The target was an Sm domain-containing protein from the TACK group.

Target sequence: MWRIKLPKLPLAVLKSALNKKVRIKLKDNSTYEGQLIALDEYMNIALSDTIELDENNNPRVRWGITLIRGNNILWVEILE

Starting nanobody, numbered sequentially along the chain: EVQLVESGGGLVQAGGSLRLSCAASGFTFSNYIMTWYRQAPGKEREWVAAILSDGSTNYADSVKGRFTISRDNSKNTVYLQMNSLKPEDTAVYYCNVIGFDPGGNLEQYWGQGTQVTVSS

Structure prediction before any mutation:
Amino acid sequence: MWRIKLPKLPLAVLKSALNKKVRIKLKDNSTYEGQLIALDEYMNIALSDTIELDENNNPRVRWGITLIRGNNILWVEILE
Amino acid sequence: EVQLVESGGGLVQAGGSLRLSCAASGFTFSNYIMTWYRQAPGKEREWVAAILSDGSTNYADSVKGRFTISRDNSKNTVYLQMNSLKPEDTAVYYCNVIGFDPGGNLEQYWGQGTQVTVSS
């Protein structure tokens, strides 16, 4: 299980996670988990089948597709 | 008001091709993704393909190599070229856009769908 904090996360590592399940922590302390379906060169990330997790990593809200700005990301965990 | 209008669905023989269109109007998003989803009867809605505002694309493994998503920015229209169609591609195909408006608020819209039927 690898947690990689920005700005240290190389774009190439995140591209290798396309179509894989990821967990993303935002700077506002929110946590999302979903399938990584797209990213751009600024690390803006699109997820499908997205769920928002509570502080115990239990599902809280289902969002479907969501778009996350790269500058809001604290870390990314590649789950498979 | 944002409107998404899908077209290009129909009945096609297995091995054939179709091109779907999604015409978008009324949005002023700065960062967005347009996607195709599909839903077969009795099944969950399935992501198919995505294209971001920067032109980046990705595909579900089940369609990779057969389907191509593309965009015409002058017409604000996204296309899904579907080749080598199989009966399991039979579904209603939905267009979706998600993005940030000029004020930075996240907005999402769905089209009404277009039926694709692939006969064996």

Every structure and binding effect described here was predicted by computation, not measured.

## Variant 1: N58G and Y59H

In the binder's CDR2, N58 lay against target L18 and I37 and hydrogen-bonded to N19 and the I37 backbone. Binder Y59 bonded to N19 through its own backbone. Swapping in N58G and Y59H left the predicted hold on the target looser than that of the starting design, which remained the parent sequence.

No reliable binding position emerged. Losing the asparagine's hydrogen bonds was a plausible cause, though neither swap was tested alone.

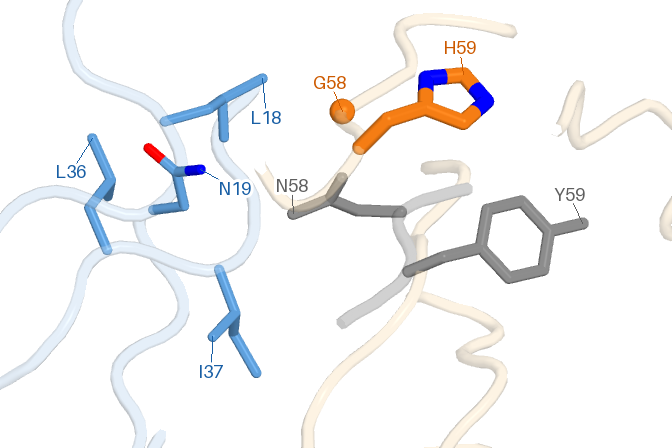
N58G and Y59H near target L18, N19 and I37, with old side chains gray, new ones orange and target residues blue. These views use one predicted model apiece and draw its polar contacts as dashes; the text follows the consensus of the predictions, so the two can differ.

## Variant 2: D54Y and F100Y

Binder D54 sat against the like-charged target D40, while F100 in CDR3 rested on target L67 and R69. With D54Y and F100Y, predicted binding got better, and this variant became the parent sequence.

Y54 met target Y42, and Y100 kept the ring's contacts while adding a hydrogen bond to the L67 backbone. Binder S56 gained contact with D40, although binder N31 lost its bond to R69 and I98 left target T66. Relief of charge repulsion, the new bond or both may have helped.

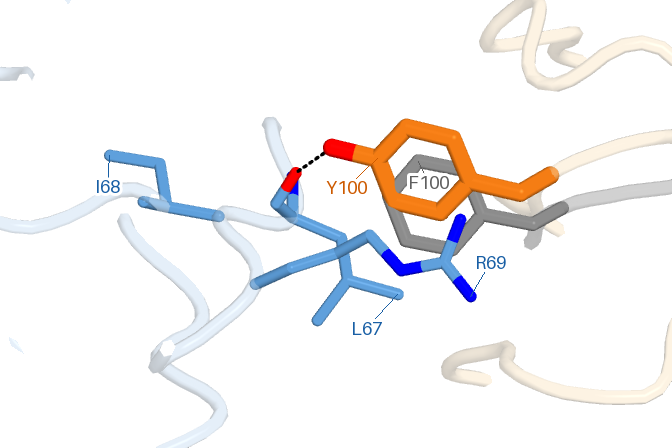
F100Y beside target L67, I68 and R69.

## Variant 3: I33V

I33, in CDR1, touched target A46 and L67. Once I33V was introduced, the nanobody became a tighter binder in the prediction, and the swap was kept.

Valine held the same contacts with one less carbon, and binder I98 regained target T66. The smaller side chain may have let the neighboring loop settle against this hydrophobic surface.

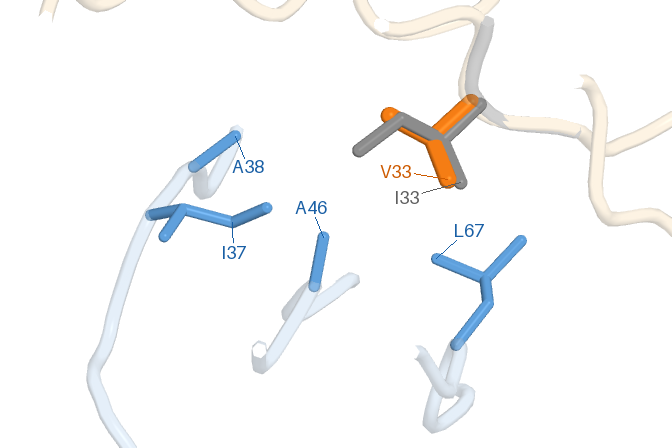
I33V among target I37, A38, A46 and L67.

## Variant 4: Y32D, L52D and I98N

Binder Y32 grazed target L67, L52 covered target A38, L39 and D40, and I98 lay on target I65 and T66. Introduced together, Y32D, L52D and I98N gave a predicted affinity that was severely compromised.

The complex could not be modelled with confidence. Two hydrophobic contact residues had become polar, and an aspartate at 52 would probably have repelled target D40.

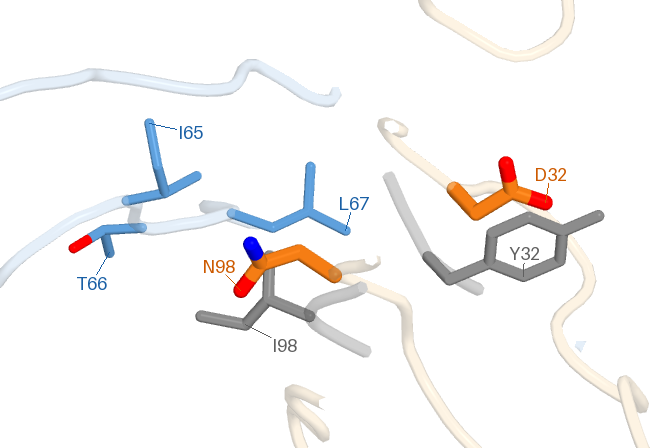
I98N and Y32D near target I65, T66 and L67.

## Variant 5: N31R and T35S

These CDR1 swaps replaced light contacts: N31 brushed target N44, L67 and R69, and T35 brushed target I37 and I65. It seemed that N31R and T35S left the computed affinity much lower.

The binder adopted a different pose, with R31 finding no lasting partner and S35 just reaching I65. Repulsion between the new arginine and target R69 was one possible reason.

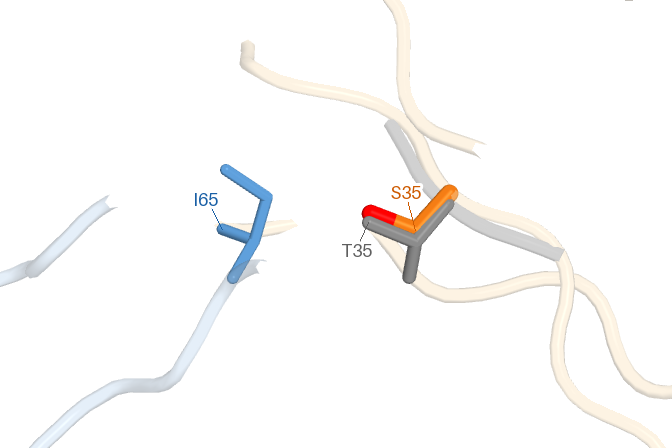
T35S near target I65, with the old binder laid onto the new pose.

## Variant 6: Y54D

Binder Y54, which leaned on target Y42, was returned to aspartate. In terms of predicted binding, Y54D was a large step backward from the parent sequence.

No dependable pose was found. In this sequence background, giving up the aromatic contact and restoring a negative charge near target D40 was apparently costly.

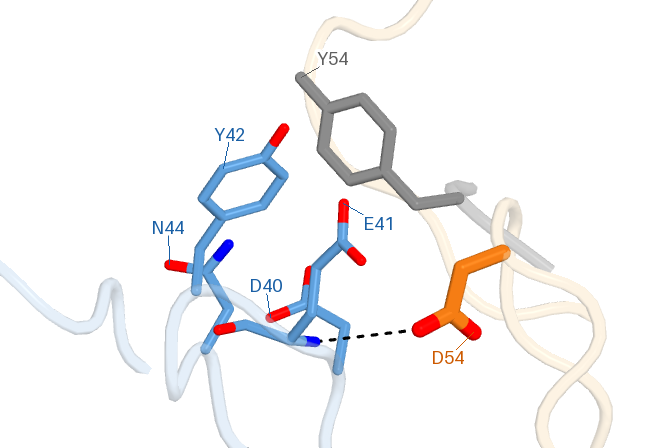
Y54D beside target D40, E41, Y42 and N44.

## Variant 7: Y32L, V33I and Y59S

Binder Y32 skimmed target L67, V33 touched target A46 and L67, and the Y59 backbone bonded to target N19. Y32L, V33I and Y59S left the modelled hold far looser than that of the parent sequence.

The binder's placement became uncertain. V33I undid an earlier gain and probably contributed, but its share could not be separated from those of the other swaps.

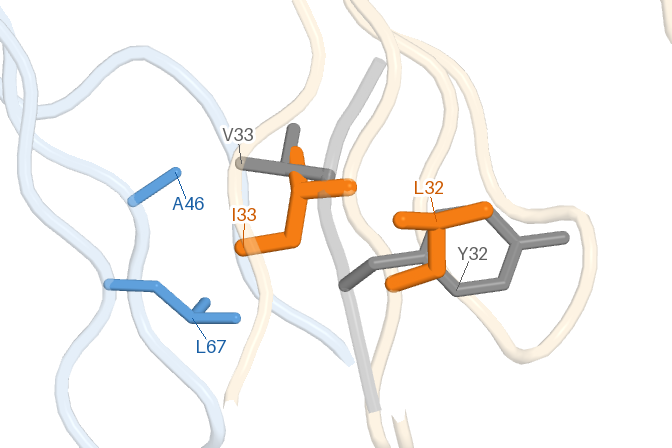
V33I and Y32L near target A46 and L67, with the variant laid onto the earlier design's pose.

## Variant 8: S56Y and Q108K

S56 in CDR2 touched target D40 and hydrogen-bonded to the L39 backbone, while Q108 in CDR3 only grazed target I65. When it came to S56Y and Q108K, predicted binding got much worse.

No convincing complex resulted. A bulky tyrosine may not have fitted where serine had approached the target backbone, although the added lysine could also have mattered.

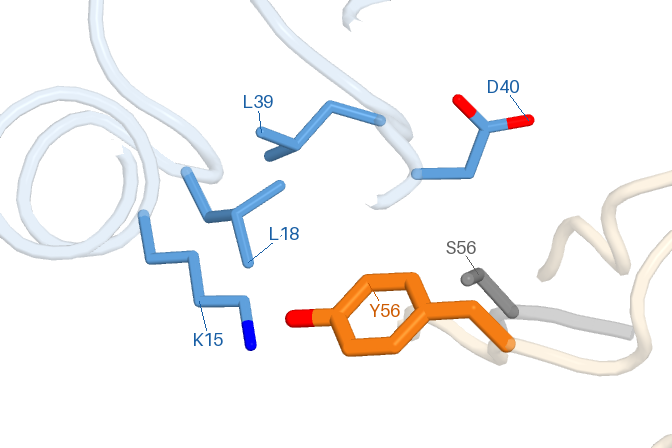
S56Y near target L18, L39 and D40, with the variant laid onto the earlier design's pose.

## Variant 9: G99R

G99 in CDR3 made only glancing contact with target L67. Once G99R was introduced, the nanobody was predicted to be a far weaker binder.

It had no well-defined position on the target. Glycine takes little room and allows backbone shapes that other residues resist, so it may have helped seat its binder neighbors I98 and Y100.

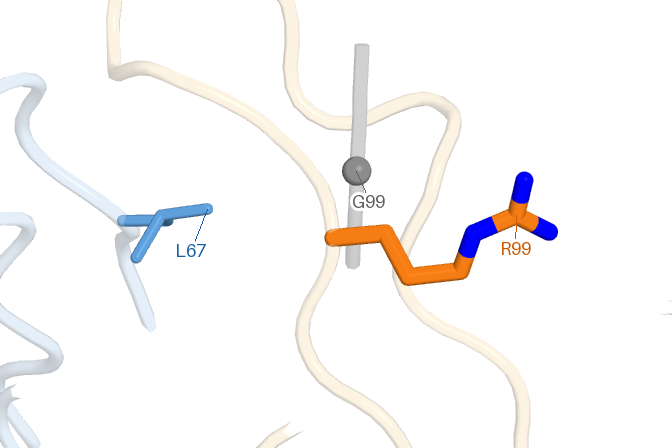
G99R beside target L67.

## Variant 10: V33Y and S56N

Binder V33 rested on target A46 and L67, and S56 engaged target D40 and the L39 backbone. Placed in the binder, V33Y and S56N gave a computed affinity that was badly compromised.

Y33 kept valine's partners, reached target A38 and bonded to the N44 backbone, while binder I98 gained L67. However, N56 made no stable contact, and binder N58 lost target L18. The larger ring's extra contacts may have been outweighed by a poorer fit along CDR2.

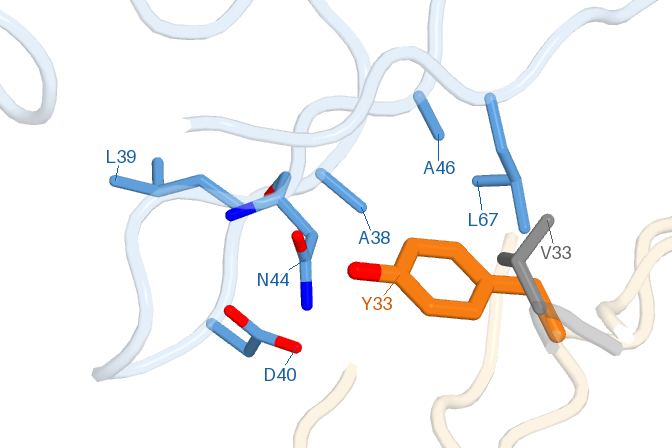
V33Y among target A38, N44, A46 and L67.

## Variant 11: N31I and L52Y

Binder N31 lightly touched target N44, L67 and R69, whereas L52 lay across target A38, L39 and D40. N31I and L52Y appeared to leave the predicted affinity far lower.

No trustworthy pose was obtained. A rigid aromatic ring may have been too wide for the leucine's place, though an effect of N31I could not be excluded.

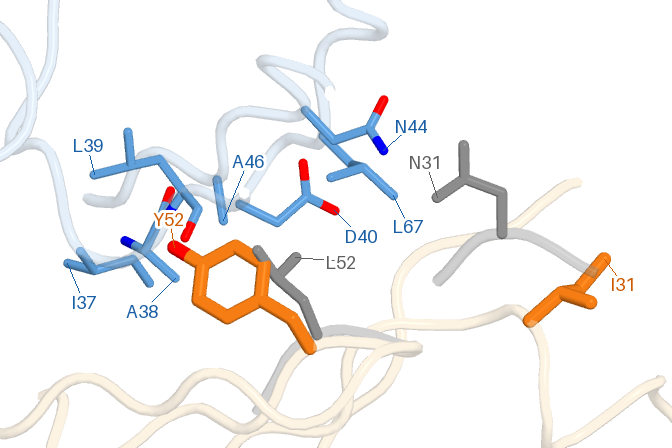
L52Y and N31I near target A38, D40, N44 and L67, with the variant laid onto the earlier design's pose.

## Variant 12: G99V and L106Y

In CDR3, G99 brushed target L67, and L106 brushed target T66 and L67. For modelled binding, G99V with L106Y was a major step backward from the parent sequence.

The binding geometry was unresolved. As with arginine, a branched valine at 99 could have crowded or strained the loop, whatever the tyrosine contributed.

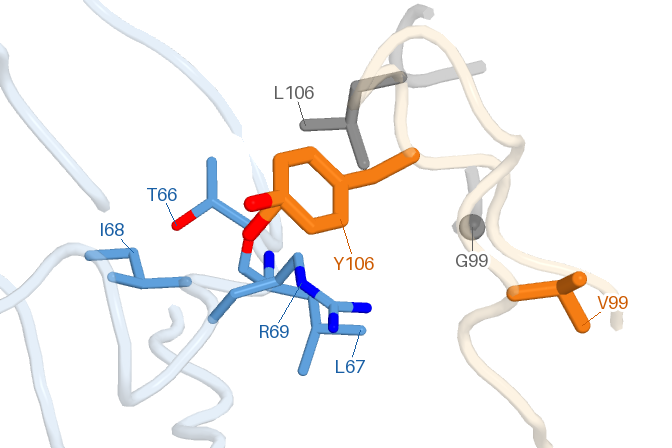
L106Y and G99V near target T66, L67 and R69.

## Variant 13: L52M and Y59F

Binder L52 covered target A38, L39 and D40, and Y59 made its backbone bond to target N19. L52M and Y59F left the predicted hold tighter, and both entered the parent sequence.

M52 kept leucine's contacts and extended to target N44. F59 preserved the backbone bond, while binder V33 lost target L67. Flexible, unbranched methionine plausibly followed this surface better, although the gain belonged to the pair of swaps.

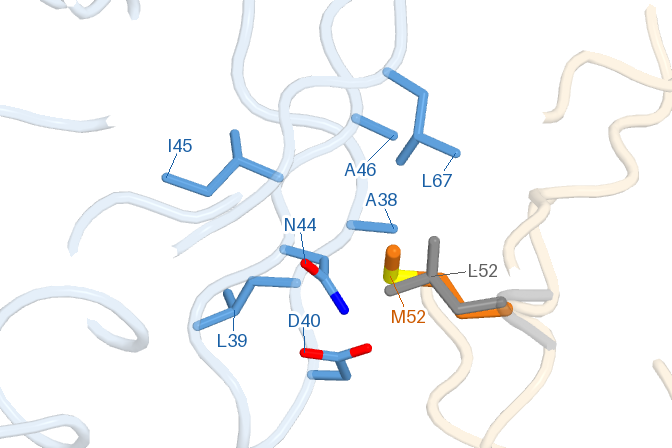
L52M among target A38, L39, D40 and N44.

## Variant 14: M52Q, Y100F and L106I

Binder M52 spanned target A38 to D40 and N44. Y100 lay on target L67 and R69 and bonded to the L67 backbone, and L106 grazed target T66 and L67. With M52Q, Y100F and L106I, computed binding got much worse.

Q52 bonded to the target L39 backbone but lost N44, F100 reached N44 but lacked the bond to L67, and I106 settled on L67. Other contacts shifted too: binder V33 exchanged target A46 for A38, Y54 left target Y42, and S56 lost its bond to L39. The new contacts apparently did not repay these losses.

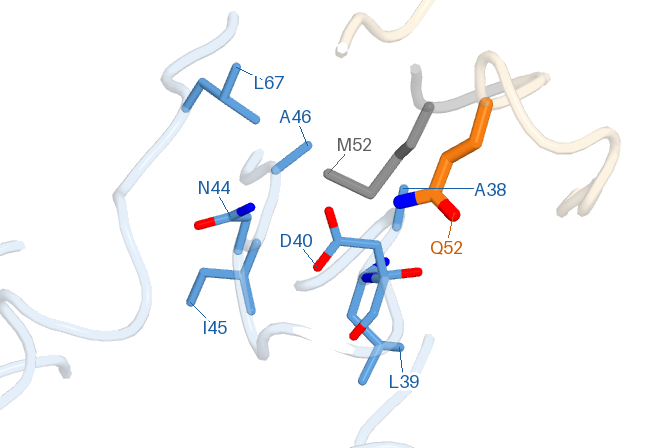
M52Q among target A38, L39, D40 and N44.

## Variant 15: Y32F, G99S and Y100F

Binder Y32 and G99 both skimmed target L67, while Y100 bonded to its backbone and rested on L67 and R69. Once Y32F, G99S and Y100F were introduced, the nanobody became a much weaker binder in the model.

F32 still skimmed L67, S99 had no persistent partner, and binder I98 lost target T66. F100 kept the ring contacts without the hydrogen bond. The missing hydroxyl at 100 and the missing glycine were both reasonable suspects.

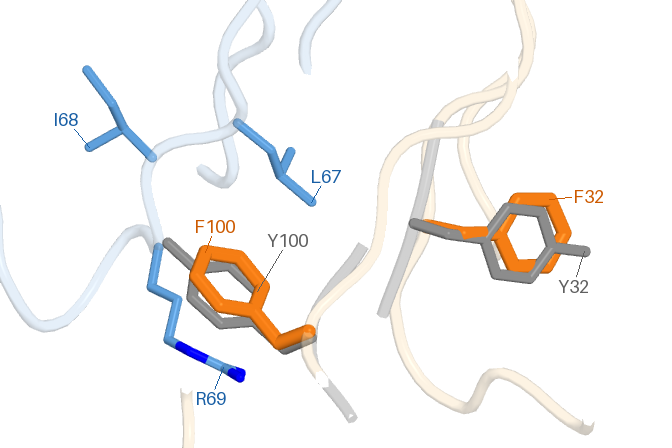
Y100F and Y32F near target L67, I68 and R69.

## Variant 16: N31S, N96R and G104S

Binder N96 sat against target I65, N31 brushed target N44, L67 and R69, and G104 just reached R69. Introduced into the binder, N31S, N96R and G104S gave an expected affinity that was greatly compromised.

Neither serine held a contact, and R96 only grazed I65. Binder V33, I98 and the G99 backbone gained contacts with L67, but V33 left target A46, and S56 and Y100 lost their bonds to the target backbone. A long, charged arginine beside hydrophobic I65 may have disturbed the fit.

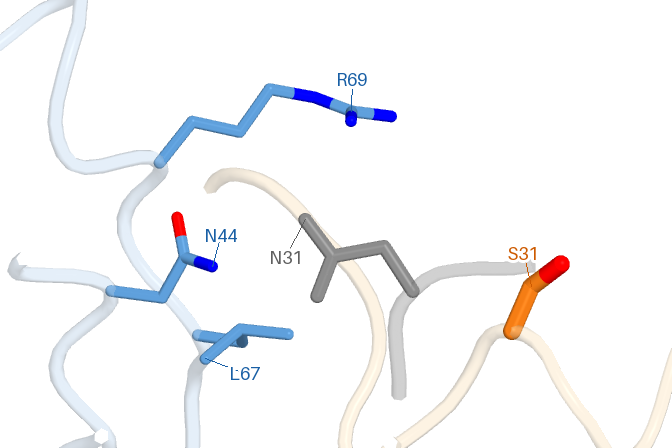
N31S near target N44, L67 and R69.

## Variant 17: Y32W and G99L

Binder Y32 and G99 each touched target L67 only lightly. It seemed that Y32W and G99L left the modelled affinity much lower.

The binder could not be placed reliably. Both swaps added bulk near L67, and the result again suggested a need for glycine at 99.

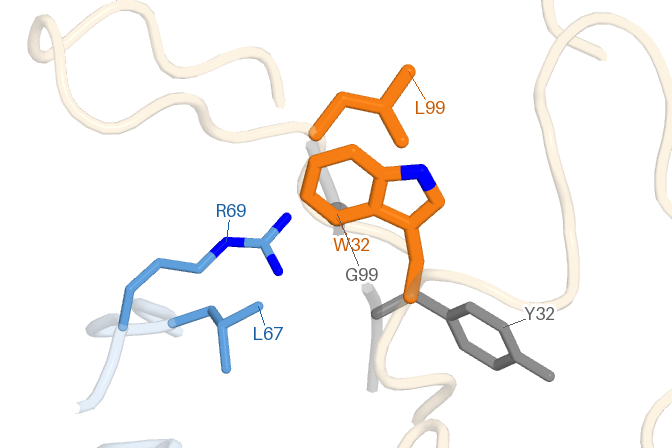
Y32W and G99L near target L67 and R69.

## Variant 18: F29Y, Y54D and F59S

Binder F29 had no lasting target contact, Y54 leaned on target Y42, and the F59 backbone bonded to target N19. In terms of predicted binding, F29Y, Y54D and F59S together were an improvement over the parent sequence, and all were kept.

Y29 stayed out of contact and S59 retained the backbone bond. D54 touched target D40 and bonded to the E41 backbone, despite lying near both negative side chains. Binder M52 gained target L67, while S56 lost target L39 and D40. Because Y54D alone had fared badly in variant 6, its effect probably depended on the surrounding sequence. The contacts did not fully explain the reversal.

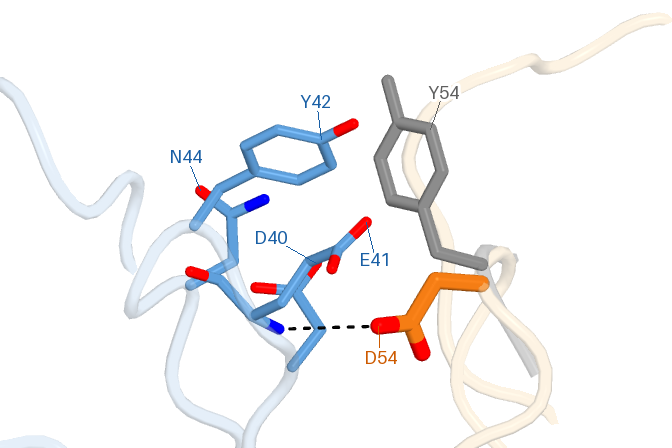
Y54D beside target D40, E41, Y42 and N44.

## What the predictions favored

Variant 18 was the best design, with a confidently modelled interface and far better predicted binding than the start. Its net swaps were F29Y, I33V, L52M, Y59S and F100Y.

Final sequence: EVQLVESGGGLVQAGGSLRLSCAASGFTYSNYVMTWYRQAPGKEREWVAAIMSDGSTNSADSVKGRFTISRDNSKNTVYLQMNSLKPEDTAVYYCNVIGYDPGGNLEQYWGQGTQVTVSS

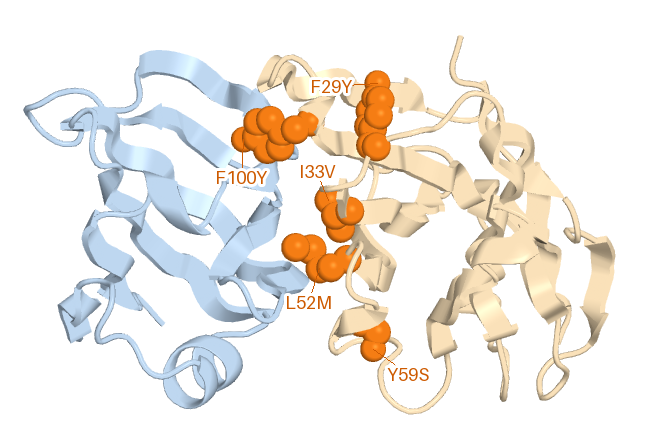
The whole final complex, with the target pale blue, the binder pale orange and side chains that differ from the start as orange spheres.

The predictions favored hydrophobic side chains of modest size against the target's strands: valine at binder position 33 on target A46, methionine at 52 across target A38 to D40, N44 and L67, and isoleucine at 98 on target I65 and T66. The binder's framework aromatics Y37 and W47, never varied, covered target I65 and I37 respectively.

Hydrogen bonds complemented this packing. The favored designs had tyrosine at 100, bonding to the target L67 backbone, and asparagine at 58, bonding to target N19 and the I37 backbone. Binder D61 and the backbone at 59 also held N19, so position 59 could carry tyrosine, phenylalanine or serine. Position 54 accepted tyrosine or aspartate, depending on context.

The predictions disfavored every variant that replaced binder G99, as well as those with a polar or aromatic residue at 52 or a larger one at 56. Variants altering N31 or Y32 also fared poorly, though among these positions only 99 was tested alone. Light contact with this target was therefore no sign that a binder residue could be swapped freely.